User: A leucine on one of the target's strands offers both its backbone and its side chain to the binder. What are the two proteins?

Expert: The target is an ACT domain-containing protein from Candidatus Lokiarchaeota archaeon, possibly just one domain of it, and the binder is a 77-residue minibinder. All structures and binding changes here are computed, and none is confirmed by measurement.

User: These are the sequences.

Target: MTEKKITIGYIEKCDGSLRLNLLKNKLFQKSQFILVIQSNSKDFSKFMIYPLNVNKILKITVSNVKEIVKELEQFYSILKDFNIIHNTGLTVRKDIFVVEIYLNLRFSDSKYKDLKTSLDKIKNKYIDIDIEEISLNI

Starting binder: MKLVKATLNGRRLKLLVKRDDDKLDRLFDIAKNGSRLGFTVQLFFSDKFIIIDTIRNKDVSKEDIKSFYDDLFELTS

Predicted complex (target, then binder):
């Protein structure tokens, strides 16, 4: 592989699985786990793959965002002190605004209580906040 | 909103604009309309800038593409 090329493409049979050779990439050679974030569109799927050394992380979904200055900036202000793995940006789905944030944080972390308290203060009838812990698929 | 940078690569149009909170309601209307026309619209906010990142589906008509892009660029004038 030359250093001037920026992508590698290959064709695989569509048999319900996707084979990736992640260990040839040094980014993944010392990682115990990976986070895979799949985004589906009408014409293609996009996968973001992040190395992880933990097997649990949080996903926060904020929906029904209507006033960006009041609602979303309060949300981002709370999150600025945490380790954000991925931010989808504010996206329209079925005429509502949604943002999804993946944090390197677990329910068991002491900092989670502070995060939950801060998010509960801005949770109101105008926006919905959902927090889920993503765990290792077995 | 002042346009800082525009990148068009196939079906992806990405704009970096200087943030102007007086125009946010119009931006949101454009994003919702784009979604109805067959675009995926993602907005990333910072203190000073907004990234407007759009990807169109392959079956969006030429008329709807022009209409949506005209609305975006009018917002940036």

How do they meet?

Expert: The binder's third strand pairs with the target's strand at that leucine, Leu90. Its first helix lies against target Ile68, Val92 and Phe97, and its loops reach target Lys42, Asp43 and Glu73. Each round is compared with the reference, the best design so far.

User: How does Leu43Tyr in the binder's third strand compare with the reference?

Expert: It is predicted to underperform. Like leucine, tyrosine hydrogen-bonds backbone to backbone with target Leu90 and rests against it. Elsewhere, binder Val41 gains a backbone hydrogen bond to target Thr91, while binder Arg12 comes near target Lys46. That repulsion or the ring's bulk may contribute, but the local contacts don't explain the loss.

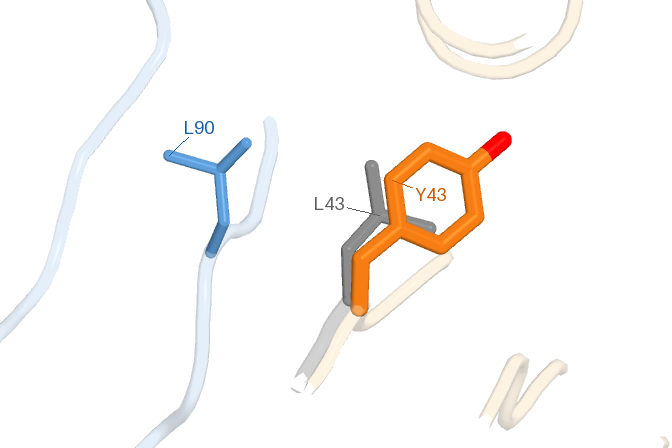
Leu43Tyr beside target Leu90, with the old side chain gray, the new one orange and target residues blue. Each close-up shows one of several predicted models, with close polar atoms joined by dashes; a bond that most other predictions lack is treated as absent in the text.

User: Is Phe45Tyr, on the same strand, favourable or unfavourable?

Expert: Unfavourable, by prediction. Binder Phe45 nestles against target Ile68, Leu72 and Leu90, whereas tyrosine only grazes Ile68 and Leu90. This greasy patch probably accommodates a hydroxyl poorly.

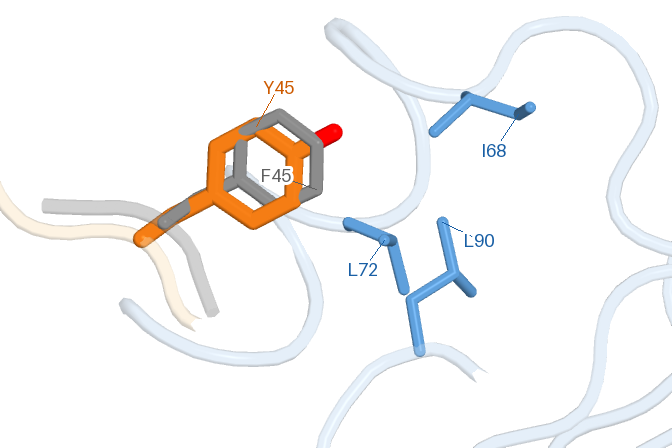
Phe45Tyr with target Ile68, Leu72 and Leu90.

User: Does Ser35Phe, in the first helix, favour or disfavour binding?

Expert: It is expected to disfavour binding. Serine sits against target Val92. Phenylalanine keeps that contact and reaches target Lys94, but binder Arg36 loses its salt bridge to target Asp95. The large ring may disturb the neighbouring charge pair.

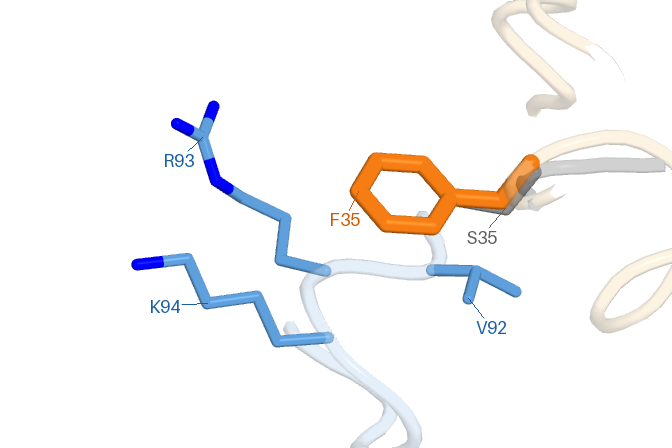
Ser35Phe with target Val92, Arg93 and Lys94.

User: How do Arg19Gln and Leu24Phe together affect the binder?

Expert: They are predicted to fall behind the reference. In a binder loop, neutral glutamine gives up the salt bridge from Arg19 to target Glu73. In the first helix, residue 24 shifts from target Ile68 to Val69. Either mutation could be responsible.

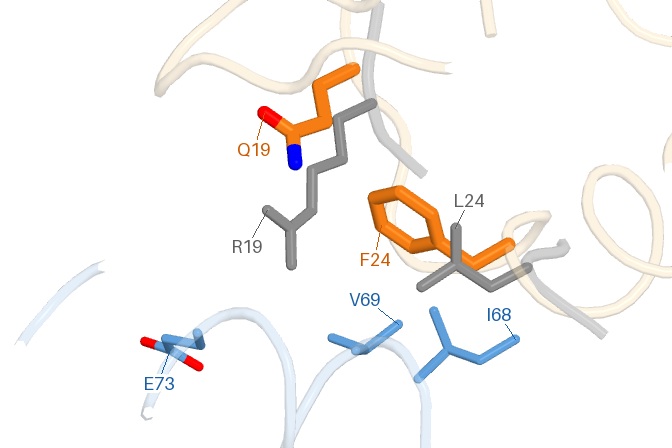
Arg19Gln and Leu24Phe with target Ile68, Val69 and Glu73.

User: Are the loop mutations Asp21Glu and Lys58Gln favourable?

Expert: The pair looks neutral in the prediction, so the reference stays. Binder residue 58 keeps its backbone hydrogen bond to target Asp43, which needs no particular side chain. Binder Asp21 only brushes target Val69, while the longer Glu21 approaches target Glu73, and binder Asp25 nears target Glu67. These like charges bring no evident net cost.

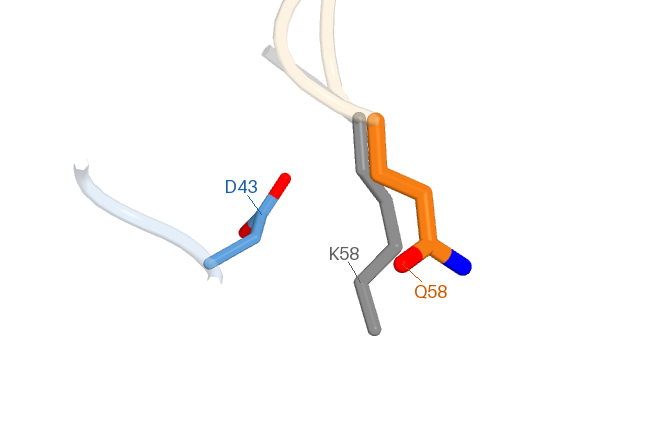
Lys58Gln beside target Asp43.

User: What does Phe28Trp, in the first helix, do for binding?

Expert: It disfavours binding in the model. Phenylalanine lies against target Leu90 and Phe97. Tryptophan keeps Phe97 and trades Leu90 for Ile68, while binder Phe44 picks up target Asn87. The bigger ring may fit awkwardly between these hydrophobic side chains.

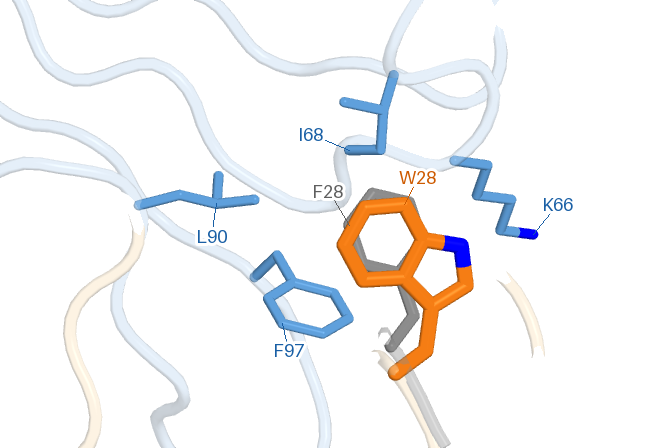
Phe28Trp with target Lys66, Ile68, Leu90 and Phe97.

User: How does Leu43Asn with Phe44Trp compare with the reference?

Expert: It is predicted to do far worse. In the reference, binder Leu43 pairs with target Leu90, and binder Phe44 covers target Thr88 and Gly89. The mutant cannot be placed reliably on the target, so its contacts are unknown. A polar residue next to a bulkier ring may upset the strand pairing, but their effects can't be separated.

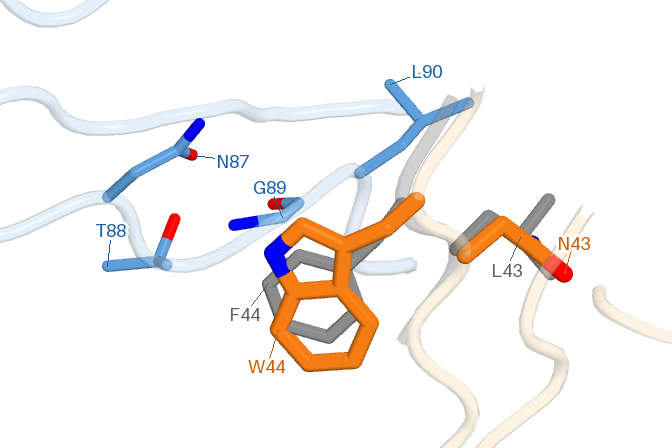
Leu43Asn and Phe44Trp with target Asn87, Thr88, Gly89 and Leu90.

User: Is Gln42Lys with Lys58Ser favourable or unfavourable?

Expert: Favourable, as computed, and this design becomes the reference. Binder Ser58 keeps the backbone hydrogen bond to target Asp43 and adds another to that residue, as suits a short hydroxyl side chain. On the third strand, binder Gln42 hydrogen-bonds to the backbone of target Thr88 and leans on Thr91, whereas lysine only skims Thr88, Leu90 and Thr91. Serine's bond is a plausible source of the gain, but neither mutation is isolated.

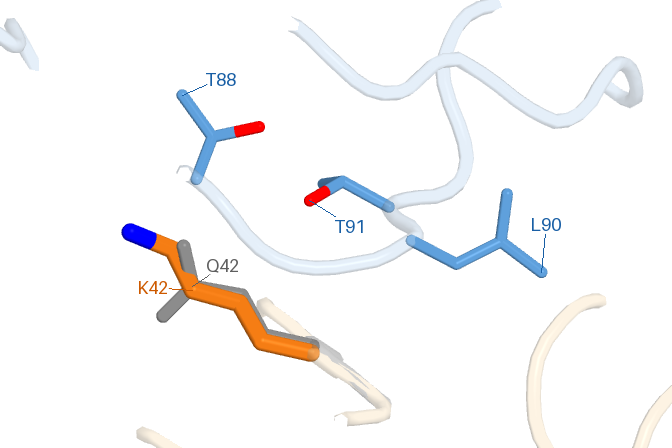
Gln42Lys with target Thr88, Leu90 and Thr91.

User: Does Thr40Glu, on the third strand, favour binding?

Expert: It is predicted to make little difference and is not kept. Threonine has no lasting contact with the target, while glutamate touches and hydrogen-bonds to target Ser41. That bond may only just repay the cost of taking water away from a charged group.

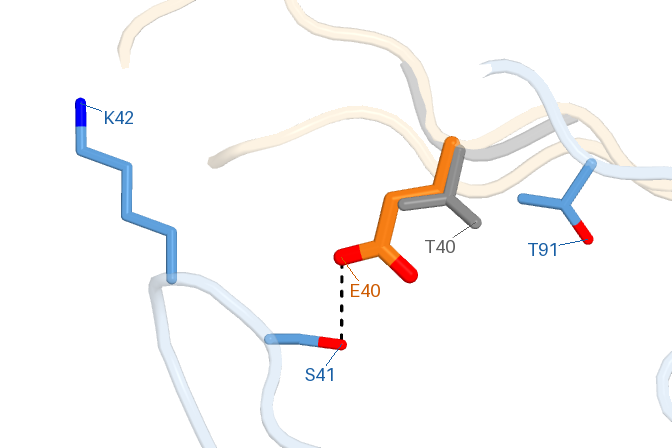
Thr40Glu with target Ser41, Lys42 and Thr91.

User: How do Phe44Tyr and Phe45Tyr fare together?

Expert: They are expected to underperform the reference by a wide margin. Binder Tyr44 stays over target Thr88 and Gly89 and hydrogen-bonds to the Thr88 backbone, but leaves Asn87. Residue 45 moves from target Leu90 to Leu72. Binder Lys42 also gains a bond to the Thr88 backbone and contact with Thr91. The new polar contacts apparently cannot make up for the altered ring packing. Phe45Tyr is already unfavourable alone, so Tyr44's share is uncertain.

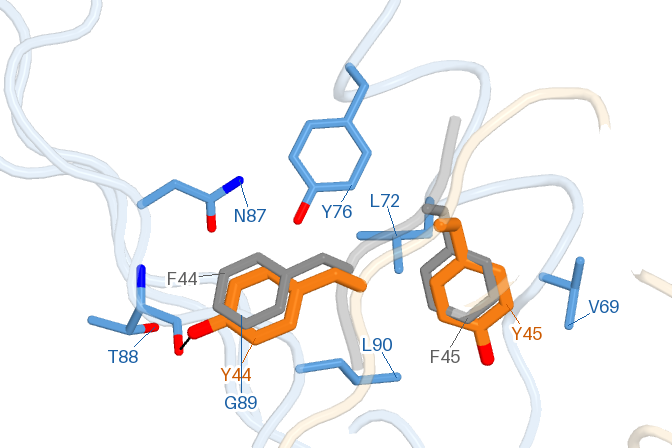
Phe44Tyr and Phe45Tyr with target Val69, Leu72, Tyr76 and Asn87 through Leu90.

User: Is Ser35His with Lys42Gln favourable or unfavourable?

Expert: The prediction is unfavourable. Histidine touches target Val92, as serine does. Binder Gln42 restores its hydrogen bond to the backbone of target Thr88, and binder Val41 gains a backbone bond to target Thr91, so the contacts don't account for the decline. A ring at position 35 may again be too large, though the reversion at 42 could also matter.

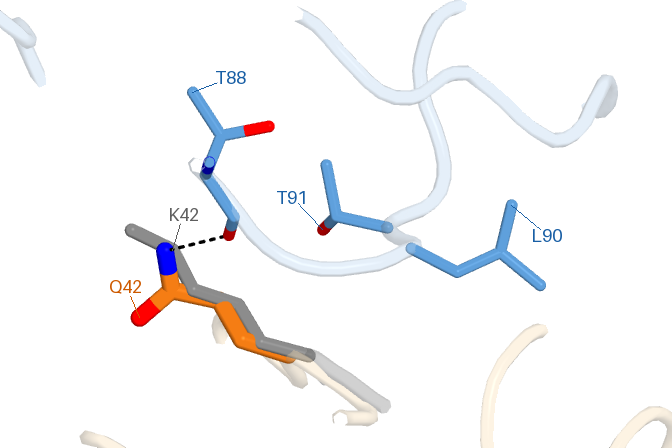
Lys42Gln with target Thr88, Leu90 and Thr91.

User: Do Arg26Glu and Asn57Lys favour or disfavour binding?

Expert: They are modelled as disfavouring it. Binder residue 26, in the first helix, stays off the target either way. Binder Asn57 rests against target Lys42, but lysine loses that contact, and binder Ser58 loses its hydrogen bonds to target Asp43. Repulsion between the lysines may displace the loop, though an effect of Glu26 can't be excluded.

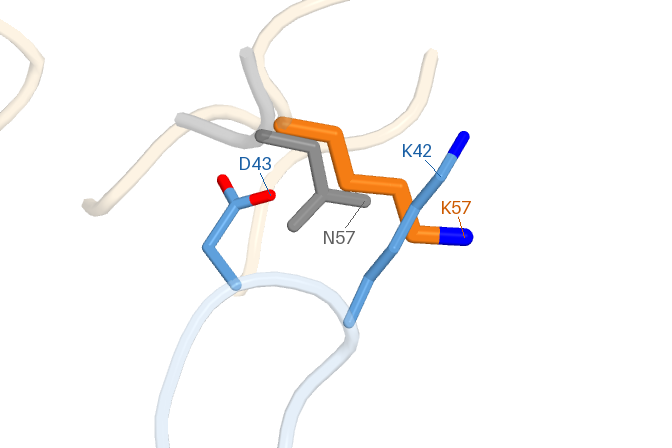
Asn57Lys with target Lys42 and Asp43.

User: How does Leu24Met compare with the reference?

Expert: It probably matches it in predicted binding, and leucine stays. Binder Leu24 touches target Val69 in this reference, while the more flexible methionine makes no consistent contact. That contact seems to contribute little.

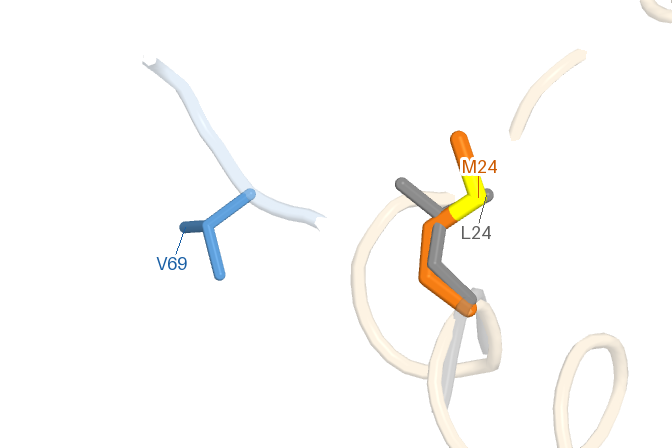
Leu24Met beside target Val69.

User: Is Leu43Ile favourable or unfavourable?

Expert: Neither; it is computed to be neutral, and the reference is unchanged. Both residues make the backbone pairing with target Leu90. Isoleucine has leucine's size and suits strands, which may be why it is tolerated where tyrosine is not.

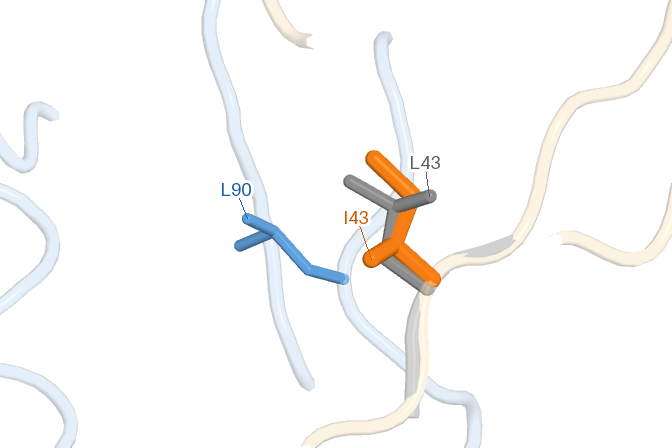
Leu43Ile beside target Leu90.

User: Does Phe28Leu favour or disfavour binding?

Expert: It is predicted to favour binding and is carried into the new reference. Leucine keeps target Phe97 and exchanges Leu90 for Ile68. Binder Leu24 moves from target Val69 to Ile68, binder Lys32 hydrogen-bonds to the backbone of target Asp95, and binder Val41 makes a backbone bond to target Thr91. Tryptophan makes the same exchange and fares worse, so size is the likelier explanation: a smaller side chain may let the helix settle better.

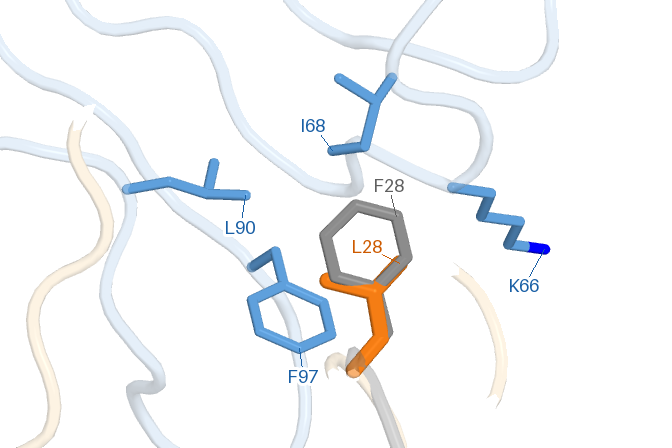
Phe28Leu with target Lys66, Ile68, Leu90 and Phe97.

User: How do Phe44Gly and Phe45Leu affect this binder?

Expert: They are predicted to leave it far behind the reference. Glycine abandons the contacts of binder Phe44 with target Asn87, Thr88 and Gly89. Leucine only brushes target Leu90, where Phe45 spans Ile68, Leu72 and Leu90. Binder Lys42 and Leu43 gain contact with target Thr91 and Leu90 respectively, but binder Val41 loses its bond to Thr91. Removing both rings probably strips away too much packing, and glycine may also loosen the strand.

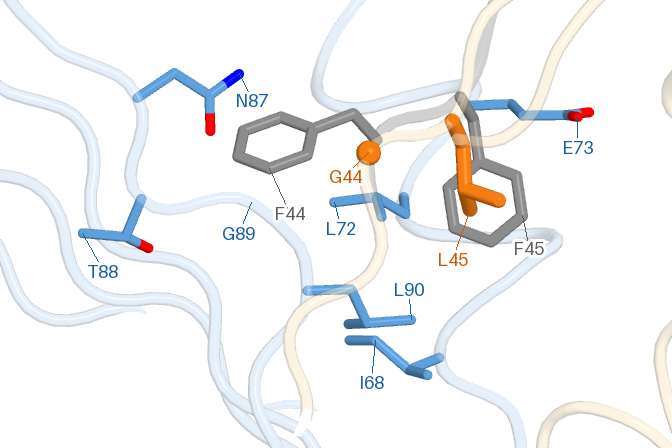
Phe44Gly and Phe45Leu with target Ile68, Leu72, Glu73 and Asn87 through Leu90.

User: Is Phe44Lys with Asp59Ser favourable or unfavourable?

Expert: Strongly unfavourable, by prediction. Lysine touches only target Gly89, losing Asn87 and Thr88. In the binder's loop, Ser59 offers target Lys42 just a hydrogen bond in place of aspartate's salt bridge and close packing. Binder Lys32 gains contact with target Asp95, while binder Val41 loses its bond to target Thr91. Both the missing ring and the missing charge could contribute.

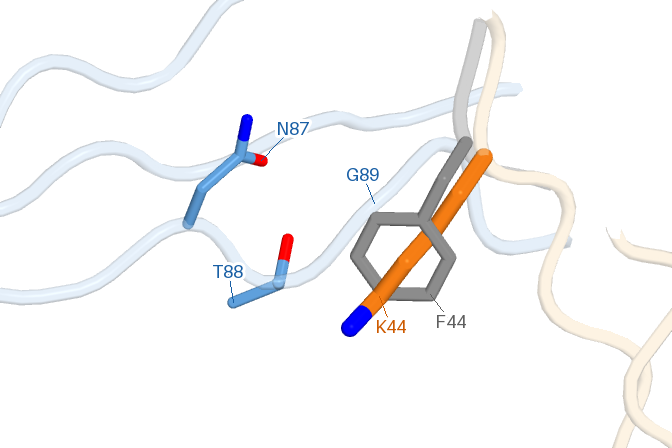
Phe44Lys with target Asn87, Thr88 and Gly89.

User: Which design is best overall?

Expert: The one carrying Phe28Leu, Gln42Lys and Lys58Ser. It is predicted to bind far better than the start, with a confidently modelled interface, although binder Asp47 lies near the like-charged target Glu73.

Final binder: MKLVKATLNGRRLKLLVKRDDDKLDRLLDIAKNGSRLGFTVKLFFSDKFIIIDTIRNSDVSKEDIKSFYDDLFELTS

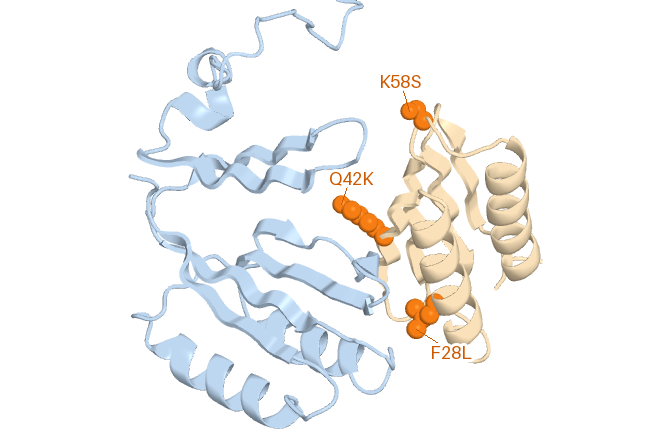
The whole final complex, with the target pale blue, the binder pale orange and side chains that differ from the start as orange spheres.

User: What does this target want from a binder?

Expert: The predictions favour a strand paired with target Leu90, with leucine or isoleucine at binder position 43. They favour phenylalanine at 45 against target Ile68, Leu72 and Leu90, and at 44 over target Asn87 through Gly89. Every design replacing Phe44 fares far worse, though each also carries another mutation.

On the binder's helix, they favour leucine at 28 against target Ile68 and Phe97, and a small serine at 35 beside target Val92. Around this core, the best design keeps salt bridges from binder Arg11, Arg19, Arg36 and Asp59 to target Asp43, Glu73, Asp95 and Lys42 respectively. It also has binder Ser58 bonded to target Asp43, a mutation favoured together with lysine at binder position 42.

The predictions argue against tryptophan at binder position 28, rings at 35, tyrosine at 43 or 45, and probably a positive charge at 57. Here, side chains of fitting size appear to matter more than extra hydrogen bonds.